The target was acyl carrier protein phosphodiesterase from Aquisalimonas, in a sequence that may be one domain of the protein, and the binder was a 63-residue minibinder.

Target sequence: MNYLAHLYLSDSDDHHRLGNLAGDWIKGRLENHGLPDRVLDGARRHRYVDSASDQHPAMAAARTRLGPDRRRAAGIILDMVNDHFLVRHWDDYADTPLPRFLDDAYGSLERTRALWPTGGERMMERMIRDDWLSSYGDLAIISMALERIAMRMRRDPGLSDTLPLLRREYDTLEAHFHRVMGDLRAQLRPR

Starting binder sequence: MKRLTEKEIFDLLEEIIDEEDDRDVLKFIVDAEIASKVSGSEKSFDEFFEDIEEYLEDYFENR

Every structure and every binding result reported here was computed by a model; none was measured.

Should the binder carry E14Q, its affinity for the target was predicted to hold steady against the starting sequence, which therefore remained the parent sequence. Residue 14 is on helix 1 of the binder. Glu14 lay against target Met153 and Arg154, hydrogen-bonded to the backbone of target Arg154 and Arg155, and formed a salt bridge with Arg154. Gln14 gave up the salt bridge but kept both backbone hydrogen bonds and also touched the side chain of Arg155. The retained hydrogen bonds may have offset the lost charge pairing.

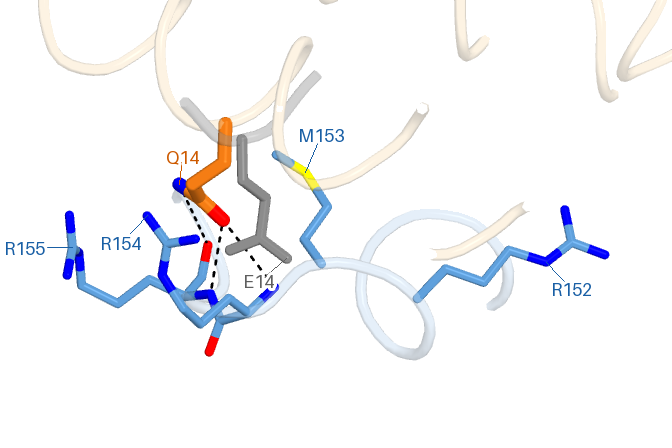
Close-up of E14Q near target Arg152, Met153, Arg154 and Arg155, with the old side chain in gray, the new one in orange and the target's residues in blue. Each close-up shows one of several predicted models, with close polar atoms joined by dashes; a bond that most other predictions lack is treated as absent in the text.

The F28N, I29A variant's predicted binding to the target outperformed that of the parent sequence, and both changes were carried forward. The two residues are neighbors on helix 2 of the binder. Phe28 had rested on target Met123, whereas Asn28 hydrogen-bonded to target Tyr3. Ala29 stayed in contact with target Ile149, as Ile29 had been, with a smaller side chain. Elsewhere, binder Lys27 lost its hydrogen bond to target Asn2, and binder Asp31 lost its own to Tyr3. The new polar contact at position 28 may have helped, but the two changes were not separated.

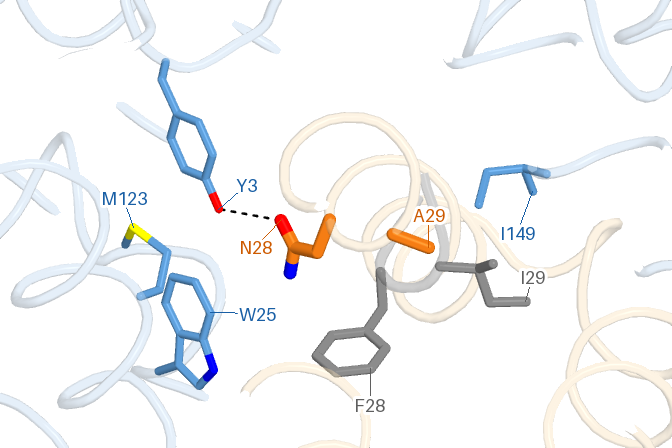
Close-up of F28N and I29A with target Tyr3, Trp25, Met123 and Ile149.

The E14Q, E54Y variant bound the target better, probably, according to the model, and it became the new parent sequence. Gln14 again lost the salt bridge with target Arg154 while keeping its hydrogen bonds to the backbone of Arg154 and Arg155. On helix 3 of the binder, Glu54 had made no lasting contact with the target. Tyr54 lay against target Thr118 and Gly119 and hydrogen-bonded to the backbone of Thr118. Because E14Q alone had been neutral in the starting sequence, the tyrosine's new contacts are a plausible source of the gain, though E54Y was not tested alone.

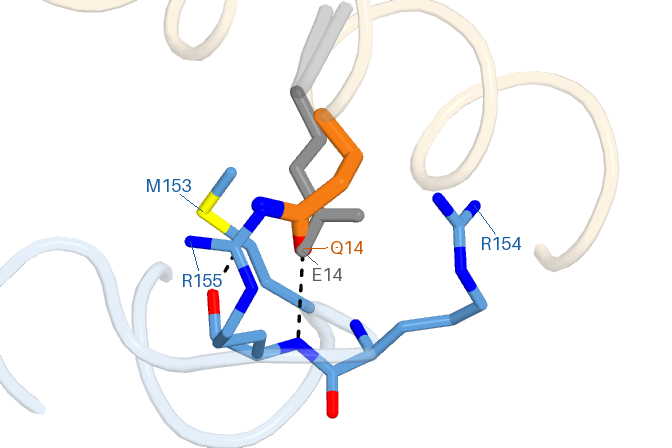
Close-up of E14Q with target Met153, Arg154 and Arg155.

Should the binder carry D11W and S39W, its affinity for the target was predicted to fall sharply, and the candidate was dropped. Asp11, on helix 1 of the binder, had formed a salt bridge with target Arg154; Trp11 only lay against that arginine. Ser39, at the end of helix 2, had little contact with target Asp130, while Trp39 pressed against it. Binder Glu33 also lost its salt bridge with target Arg152. A large aromatic side chain cannot replace the charge of an aspartate, which may account for part of the loss.

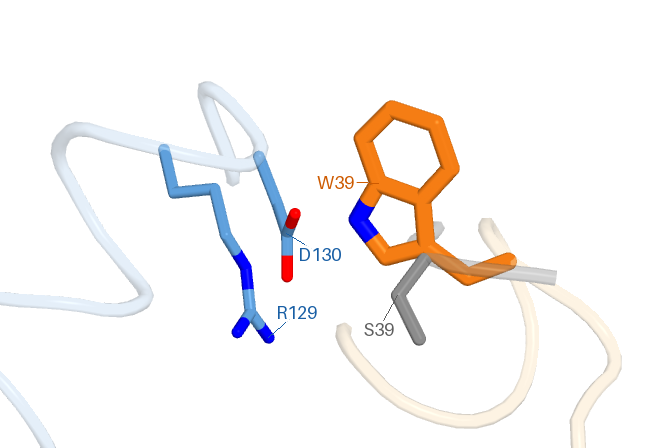
Close-up of S39W with target Arg129 and Asp130.

The K27M variant's predicted binding to the target fell far below that of the parent sequence, which was retained. Lys27, on helix 2 of the binder, had hydrogen-bonded to target Asn2, formed a salt bridge with target Asp24, and lain along target Ile76, Asp79 and Met80. The model did not settle on a reliable placement for the variant, so no new contacts can be described. Methionine is of similar length but carries no charge, so it could not have paired with Asp24. As the only change made, K27M points to a real need for lysine here, within the limits of the prediction.

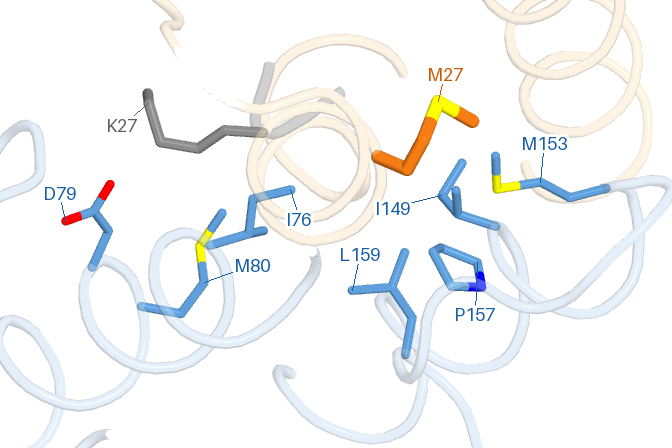
Close-up of K27M, the variant laid onto the earlier design's pose, with target Ile76, Asp79, Met80, Ile149, Met153, Pro157 and Leu159.

The F10L, R23I, K27H, Y54M variant bound the target much worse, probably, in the model's estimate, and was not kept. In the parent sequence, binder Phe10 lay against target Ile149, Arg152 and Met153, and binder Arg23 formed salt bridges with target Asp54 and Asp79. Lys27 paired with target Asp24, and Tyr54 contacted Thr118 and Gly119. The predicted pose was again too uncertain to show what replaced these contacts. Loss of the positive charge at position 23, which had faced two target aspartates, may have contributed, but four changes were made together.

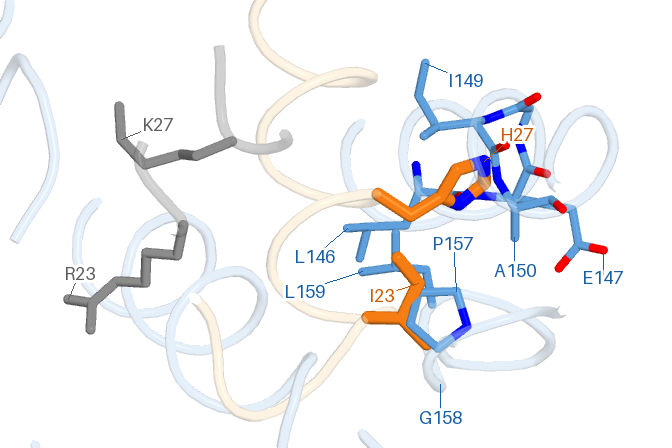
Close-up of K27H and R23I, the variant laid onto the earlier design's pose, with target Leu146, Glu147, Arg148, Ile149, Ala150, Pro157, Gly158 and Leu159.

Should the binder carry D18I and Y54L, its affinity for the target was predicted to hold roughly steady, and the parent sequence stayed in place. On helix 1 of the binder, Asp18 had formed a salt bridge with target Arg155. Ile18 lost it, but lay against target Arg72 and kept the backbone hydrogen bond to that residue. Leu54 still touched target Thr118 but lost the contact with Gly119 and the hydrogen bond made by Tyr54. The remaining nonpolar contacts may have compensated, although opposing effects of the two changes cannot be excluded.

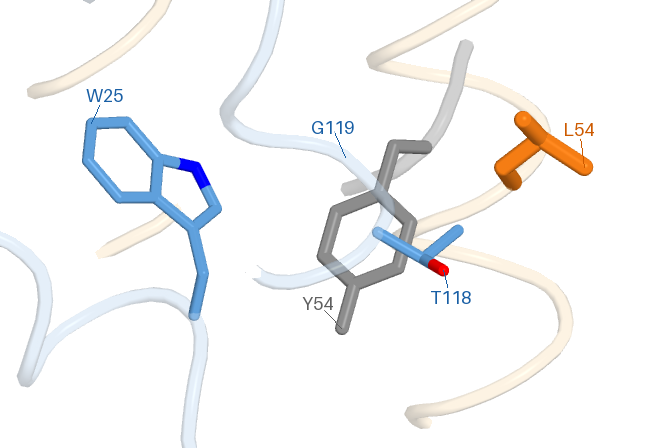
Close-up of Y54L with target Trp25, Thr118 and Gly119.

The E33Q variant's predicted binding to the target outperformed that of the parent sequence, and the change was carried forward. Residue 33 is on helix 2 of the binder. Glu33 had formed salt bridges with target Arg148 and Arg152 while lying against Ala145, Arg148 and Ile149. Gln33 kept all three of those packing contacts and lost both salt bridges. Improvement despite that loss suggests that a neutral polar side chain is easier to accommodate beside Ala145 and Ile149 than a charged one.

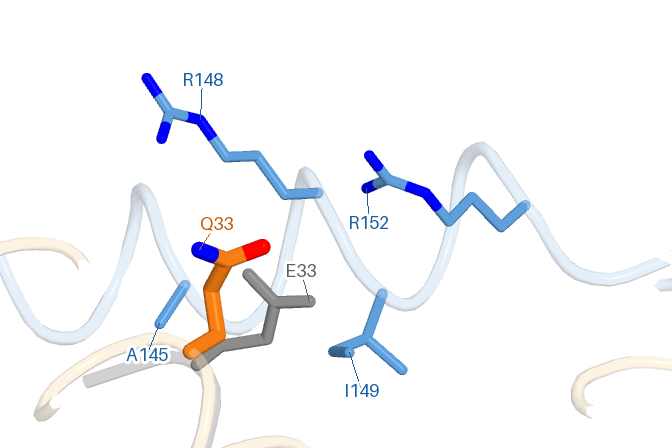
Close-up of E33Q with target Ala145, Arg148, Ile149 and Arg152.

The A29L, F48L variant bound the target much worse, probably, by the model's reckoning, and the parent sequence was retained. On helix 2 of the binder, Ala29 had made only slight contact with target Ile149, and Leu29 filled in against it. On helix 3, Phe48 had also rested on Ile149, but Leu48 did no more than graze target Arg126. Binder Tyr54 meanwhile lost its hydrogen bond to target Glu121. Leucine lacks the broad aromatic face of phenylalanine, which may explain the lost contact at position 48; the share of each change is unknown.

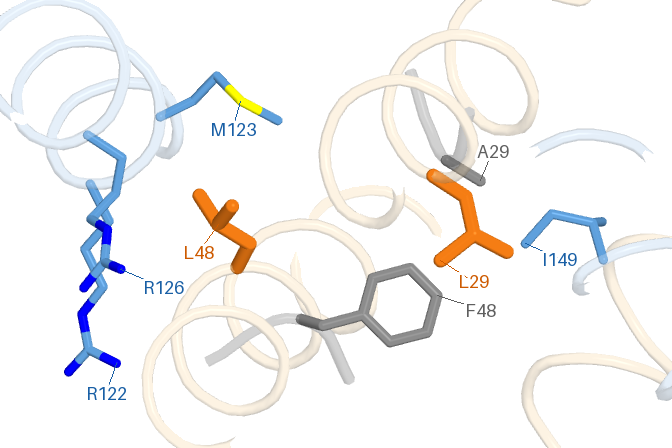
Close-up of F48L and A29L, the old binder laid onto the new pose, with target Arg122, Met123, Arg126 and Ile149.

Should the binder carry Q14W and E50G, its affinity for the target was predicted to fall sharply, and neither change was kept. Gln14 had hydrogen-bonded to the backbone of target Arg154 and Arg155. Trp14 lost both bonds and lay instead against target Arg72, Ala73, Met153 and Pro157. Residue 50, on helix 3 of the binder, made only marginal contact with target Arg122 before and after the change. Tryptophan is much bulkier than glutamine and lacks its amide, a likely reason for the lost hydrogen bonds.

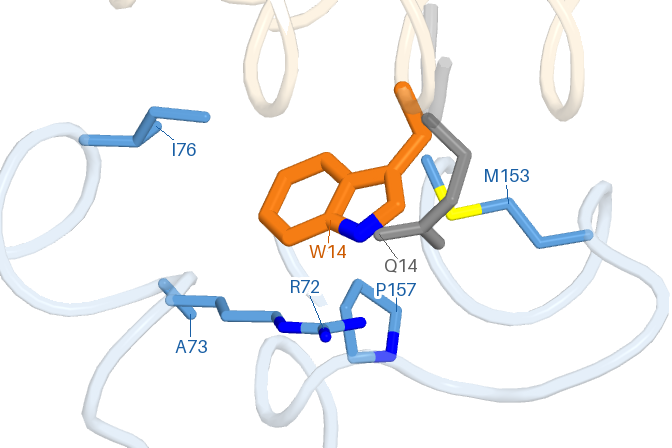
Close-up of Q14W, the old binder laid onto the new pose, with target Arg72, Ala73, Ile76, Met153 and Pro157.

The F10D, Y54D variant's predicted binding to the target fell far below that of the parent sequence, and the candidate was set aside. Phe10 had covered target Ile149 and Arg152; Asp10 reached only Arg152. Tyr54 had contacted target Gly119, Glu121 and Arg122, with a hydrogen bond to Glu121. Asp54 kept only Arg122, now through a salt bridge, and the whole binder shifted in its predicted pose. A small charged side chain is a poor substitute for an aromatic ring beside Ile149, which may have weakened this part of the interface.

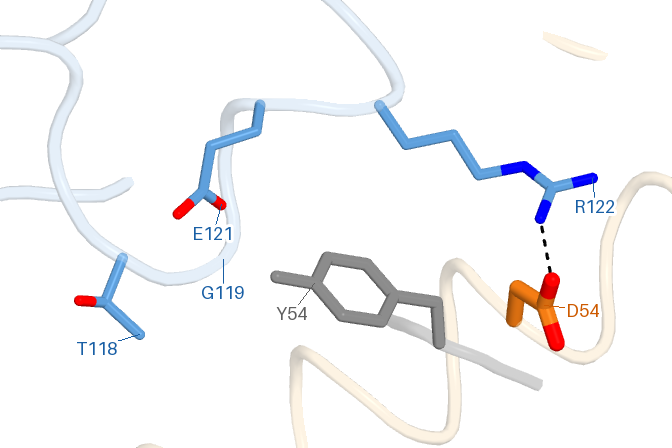
Close-up of Y54D with target Thr118, Gly119, Glu121 and Arg122.

The N28T, Y54F variant bound the target much worse, probably, as modelled, and the parent sequence was kept. Asn28 had hydrogen-bonded to target Tyr3 and rested on Trp25, whereas Thr28 made only passing contact with Tyr3 and Met123. Phe54 lay against target Trp25, Thr118 and Gly119 but lost the hydrogen bond to Glu121. Phenylalanine has no hydroxyl group with which to restore that bond. Both positions lost polar contacts, and the trial does not show which loss mattered more.

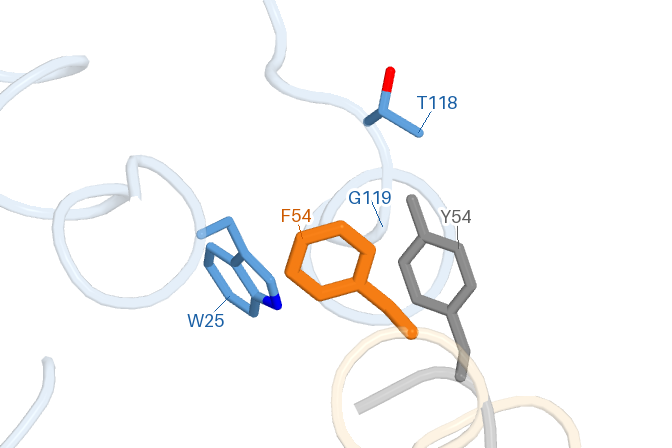
Close-up of Y54F, the old binder laid onto the new pose, with target Trp25, Thr118 and Gly119.

Should the binder carry F10L, D24P, Y54P and Y55F, its affinity for the target was predicted to fall sharply, and all four changes were discarded. Leu10 lost contact with target Ile149 and kept Arg152. Pro24, near the start of helix 2 of the binder, lay against target Asp24, which the binder's own Asp24 had approached with like charge. Pro54 retained only target Gly119, and Phe55 exchanged a hydrogen bond to the backbone of target Met123 for contact with Trp25. Proline generally fits poorly within a helix, so Y54P may have disturbed helix 3.

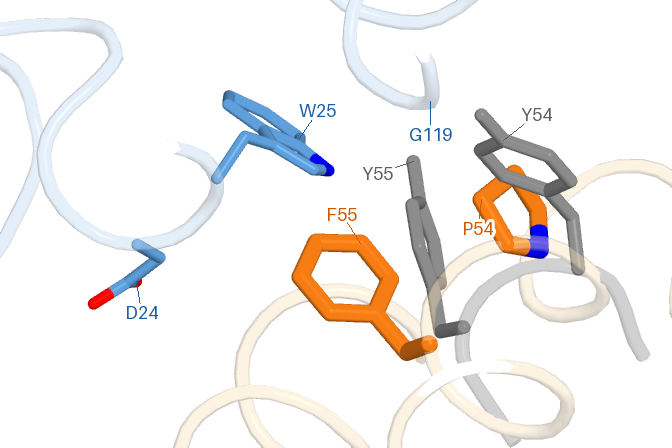
Close-up of Y54P and Y55F, the old binder laid onto the new pose, with target Asp24, Trp25 and Gly119.

The Q33L, S39N variant's predicted binding to the target fell far below that of the parent sequence, which was retained. Leu33 lay against the same target residues as Gln33: Ala145, Arg148 and Ile149. Asn39 even gained a hydrogen bond to target Asp130. Binder Tyr55, however, lost its contacts with target Met123. These contacts do not explain so large a drop; the loss of a polar group beside Arg148 is one possible factor.

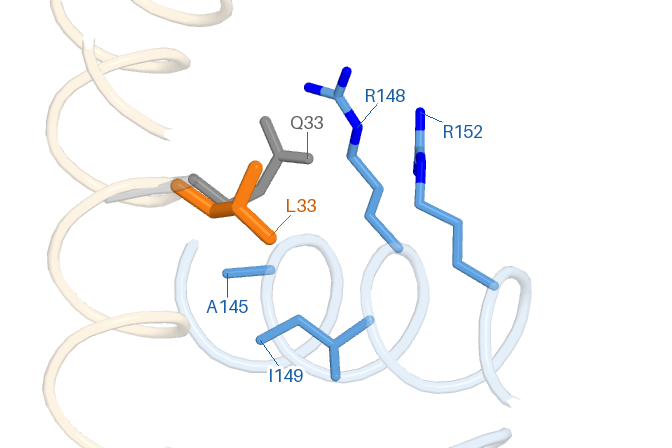
Close-up of Q33L with target Ala145, Arg148, Ile149 and Arg152.

The R3K, A35G, K37I, F49L variant bound the target better, probably, according to the prediction, and it became the new parent sequence. Residue 3 made no lasting contact with the target in either form, and residue 49 went from a marginal contact with target Arg152 to none. Gly35 lost most of the contact that Ala35 had made with target Trp132. On helix 2 of the binder, Lys37 had touched only target Met144, whereas Ile37 lay against Met144, Ala145 and Arg148. A nonpolar side chain suits Met144 and Ala145, so K37I may have helped, but the four changes were not separated.

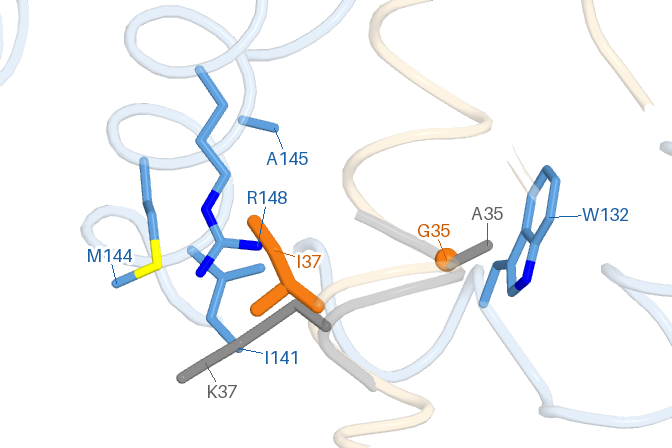
Close-up of K37I and A35G with target Trp132, Ile141, Met144, Ala145 and Arg148.

Should the binder carry A32L and V38I, its affinity for the target was predicted to fall, and the parent sequence was kept. Both residues are on helix 2 of the binder. Leu32 touched the same target residues as Ala32, Met123 and Trp132. Ile38 gained contacts with target Asp130, Trp132, Ser135 and Ile141, where Val38 had made little contact. Binder Arg23 lost its salt bridge with target Asp79. The added bulk may have disturbed the fit elsewhere, since the local contacts alone would not suggest a loss.

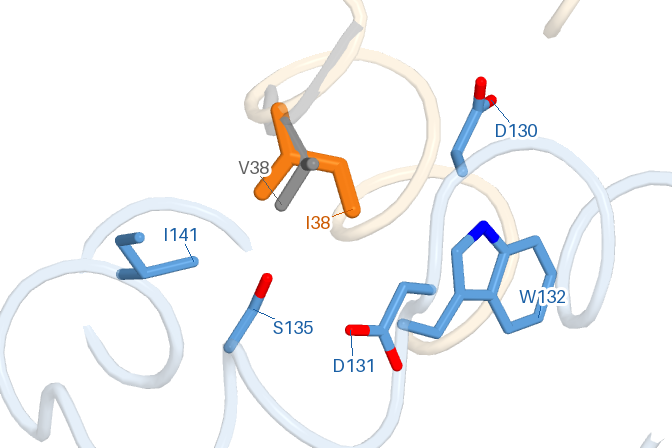
Close-up of V38I with target Asp130, Asp131, Trp132, Ser135 and Ile141.

The D58N variant's predicted binding to the target roughly paralleled that of the parent sequence, which was left unchanged. Asp58, on helix 3 of the binder, had hydrogen-bonded to target Thr118 and lain against Thr118 and Gly119. Asn58 kept the packing but not the hydrogen bond. The two side chains are nearly the same size, which may be why the packing survived.

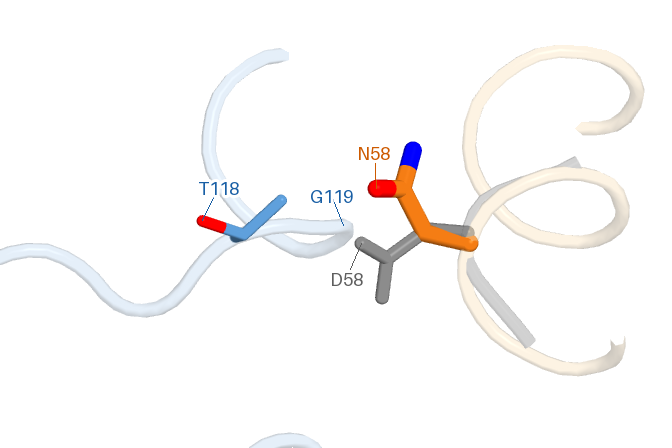
Close-up of D58N with target Thr118 and Gly119.

The L13V, V30I, D31Q, Q33M variant bound the target worse, probably, in the model's view, and was not carried forward. Residue 13, on helix 1 of the binder, made only slight contact with target Met153 in either form. On helix 2, Ile30 lost contact with target Ala145 and Ile149 but gained Leu159. Gln31 kept hydrogen bonds to target Asn2 and Tyr136 but lost the one Asp31 had made to Tyr3. Met33 kept its packing but lost the hydrogen bond Gln33 had made to Arg148, a bond that methionine's side chain is poorly suited to form. The contributions of the four changes remain unresolved.

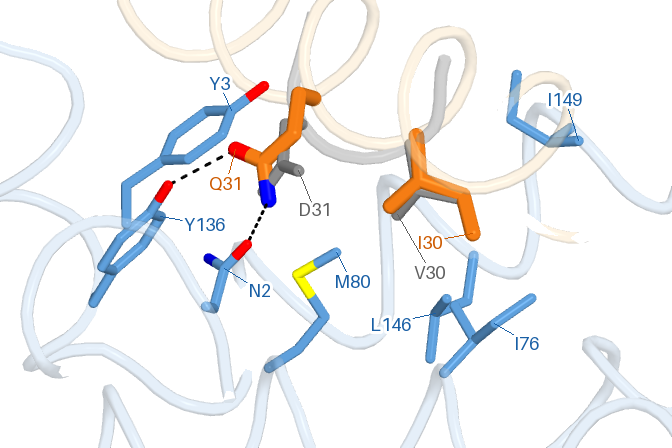
Close-up of D31Q and V30I with target Asn2, Tyr3, Ile76, Met80, Tyr136, Leu146 and Ile149.

The best design overall was the one that introduced R3K, A35G, K37I and F49L on top of E14Q, F28N, I29A, E33Q and E54Y. Its binding was predicted to be far stronger than that of the starting sequence.

Final binder sequence: MKKLTEKEIFDLLQEIIDEEDDRDVLKNAVDAQIGSIVSGSEKSFDEFLEDIEYYLEDYFENR

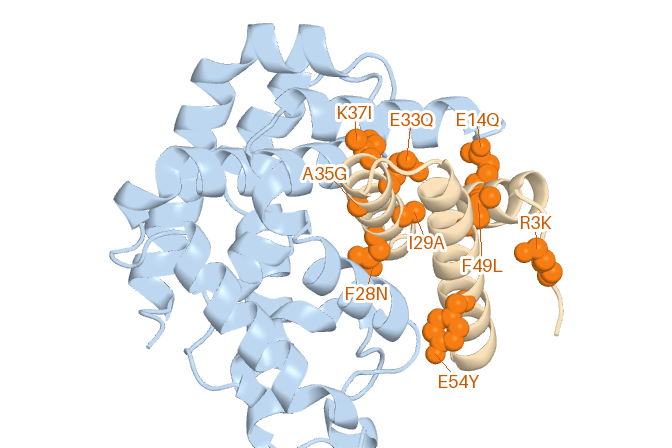
The whole final complex, with the target in pale blue, the binder in pale orange, and the side chains that differ from the start shown as orange spheres.

For this target, the predictions favored a binder whose helix 2 carries positive charge toward the acidic residues Asp24, Asp54 and Asp79. Lys27 had the clearest support, because K27M alone was damaging; Arg23 makes similar pairings but was replaced only within a group. Position 33 favored a neutral polar side chain: glutamine improved on glutamate by itself, while leucine and methionine appeared only in weaker combinations. Asn28 and Ala29 were favored as a pair, and a nonpolar residue at position 37 was compatible with improvement.

On helix 1, position 14 accepted glutamate or glutamine, both able to reach the backbone of Arg154 and Arg155, whereas tryptophan accompanied a large loss. Phe10 and Phe48 supply aromatic surface against Ile149, and every candidate that replaced either one fared far worse, always alongside other changes. On helix 3, tyrosine was the best-supported choice at position 54 near Thr118, Gly119 and Glu121. Leucine there was tolerated in one pair, so the hydroxyl group cannot be called essential. Position 58 accepted aspartate or asparagine.

The predictions advised against removing the charge of Lys27 and, more tentatively, against losing the aromatic residues at positions 10 and 48 or adding bulk at positions 32, 38 and 39. They also showed that extra local contacts did not guarantee stronger predicted binding.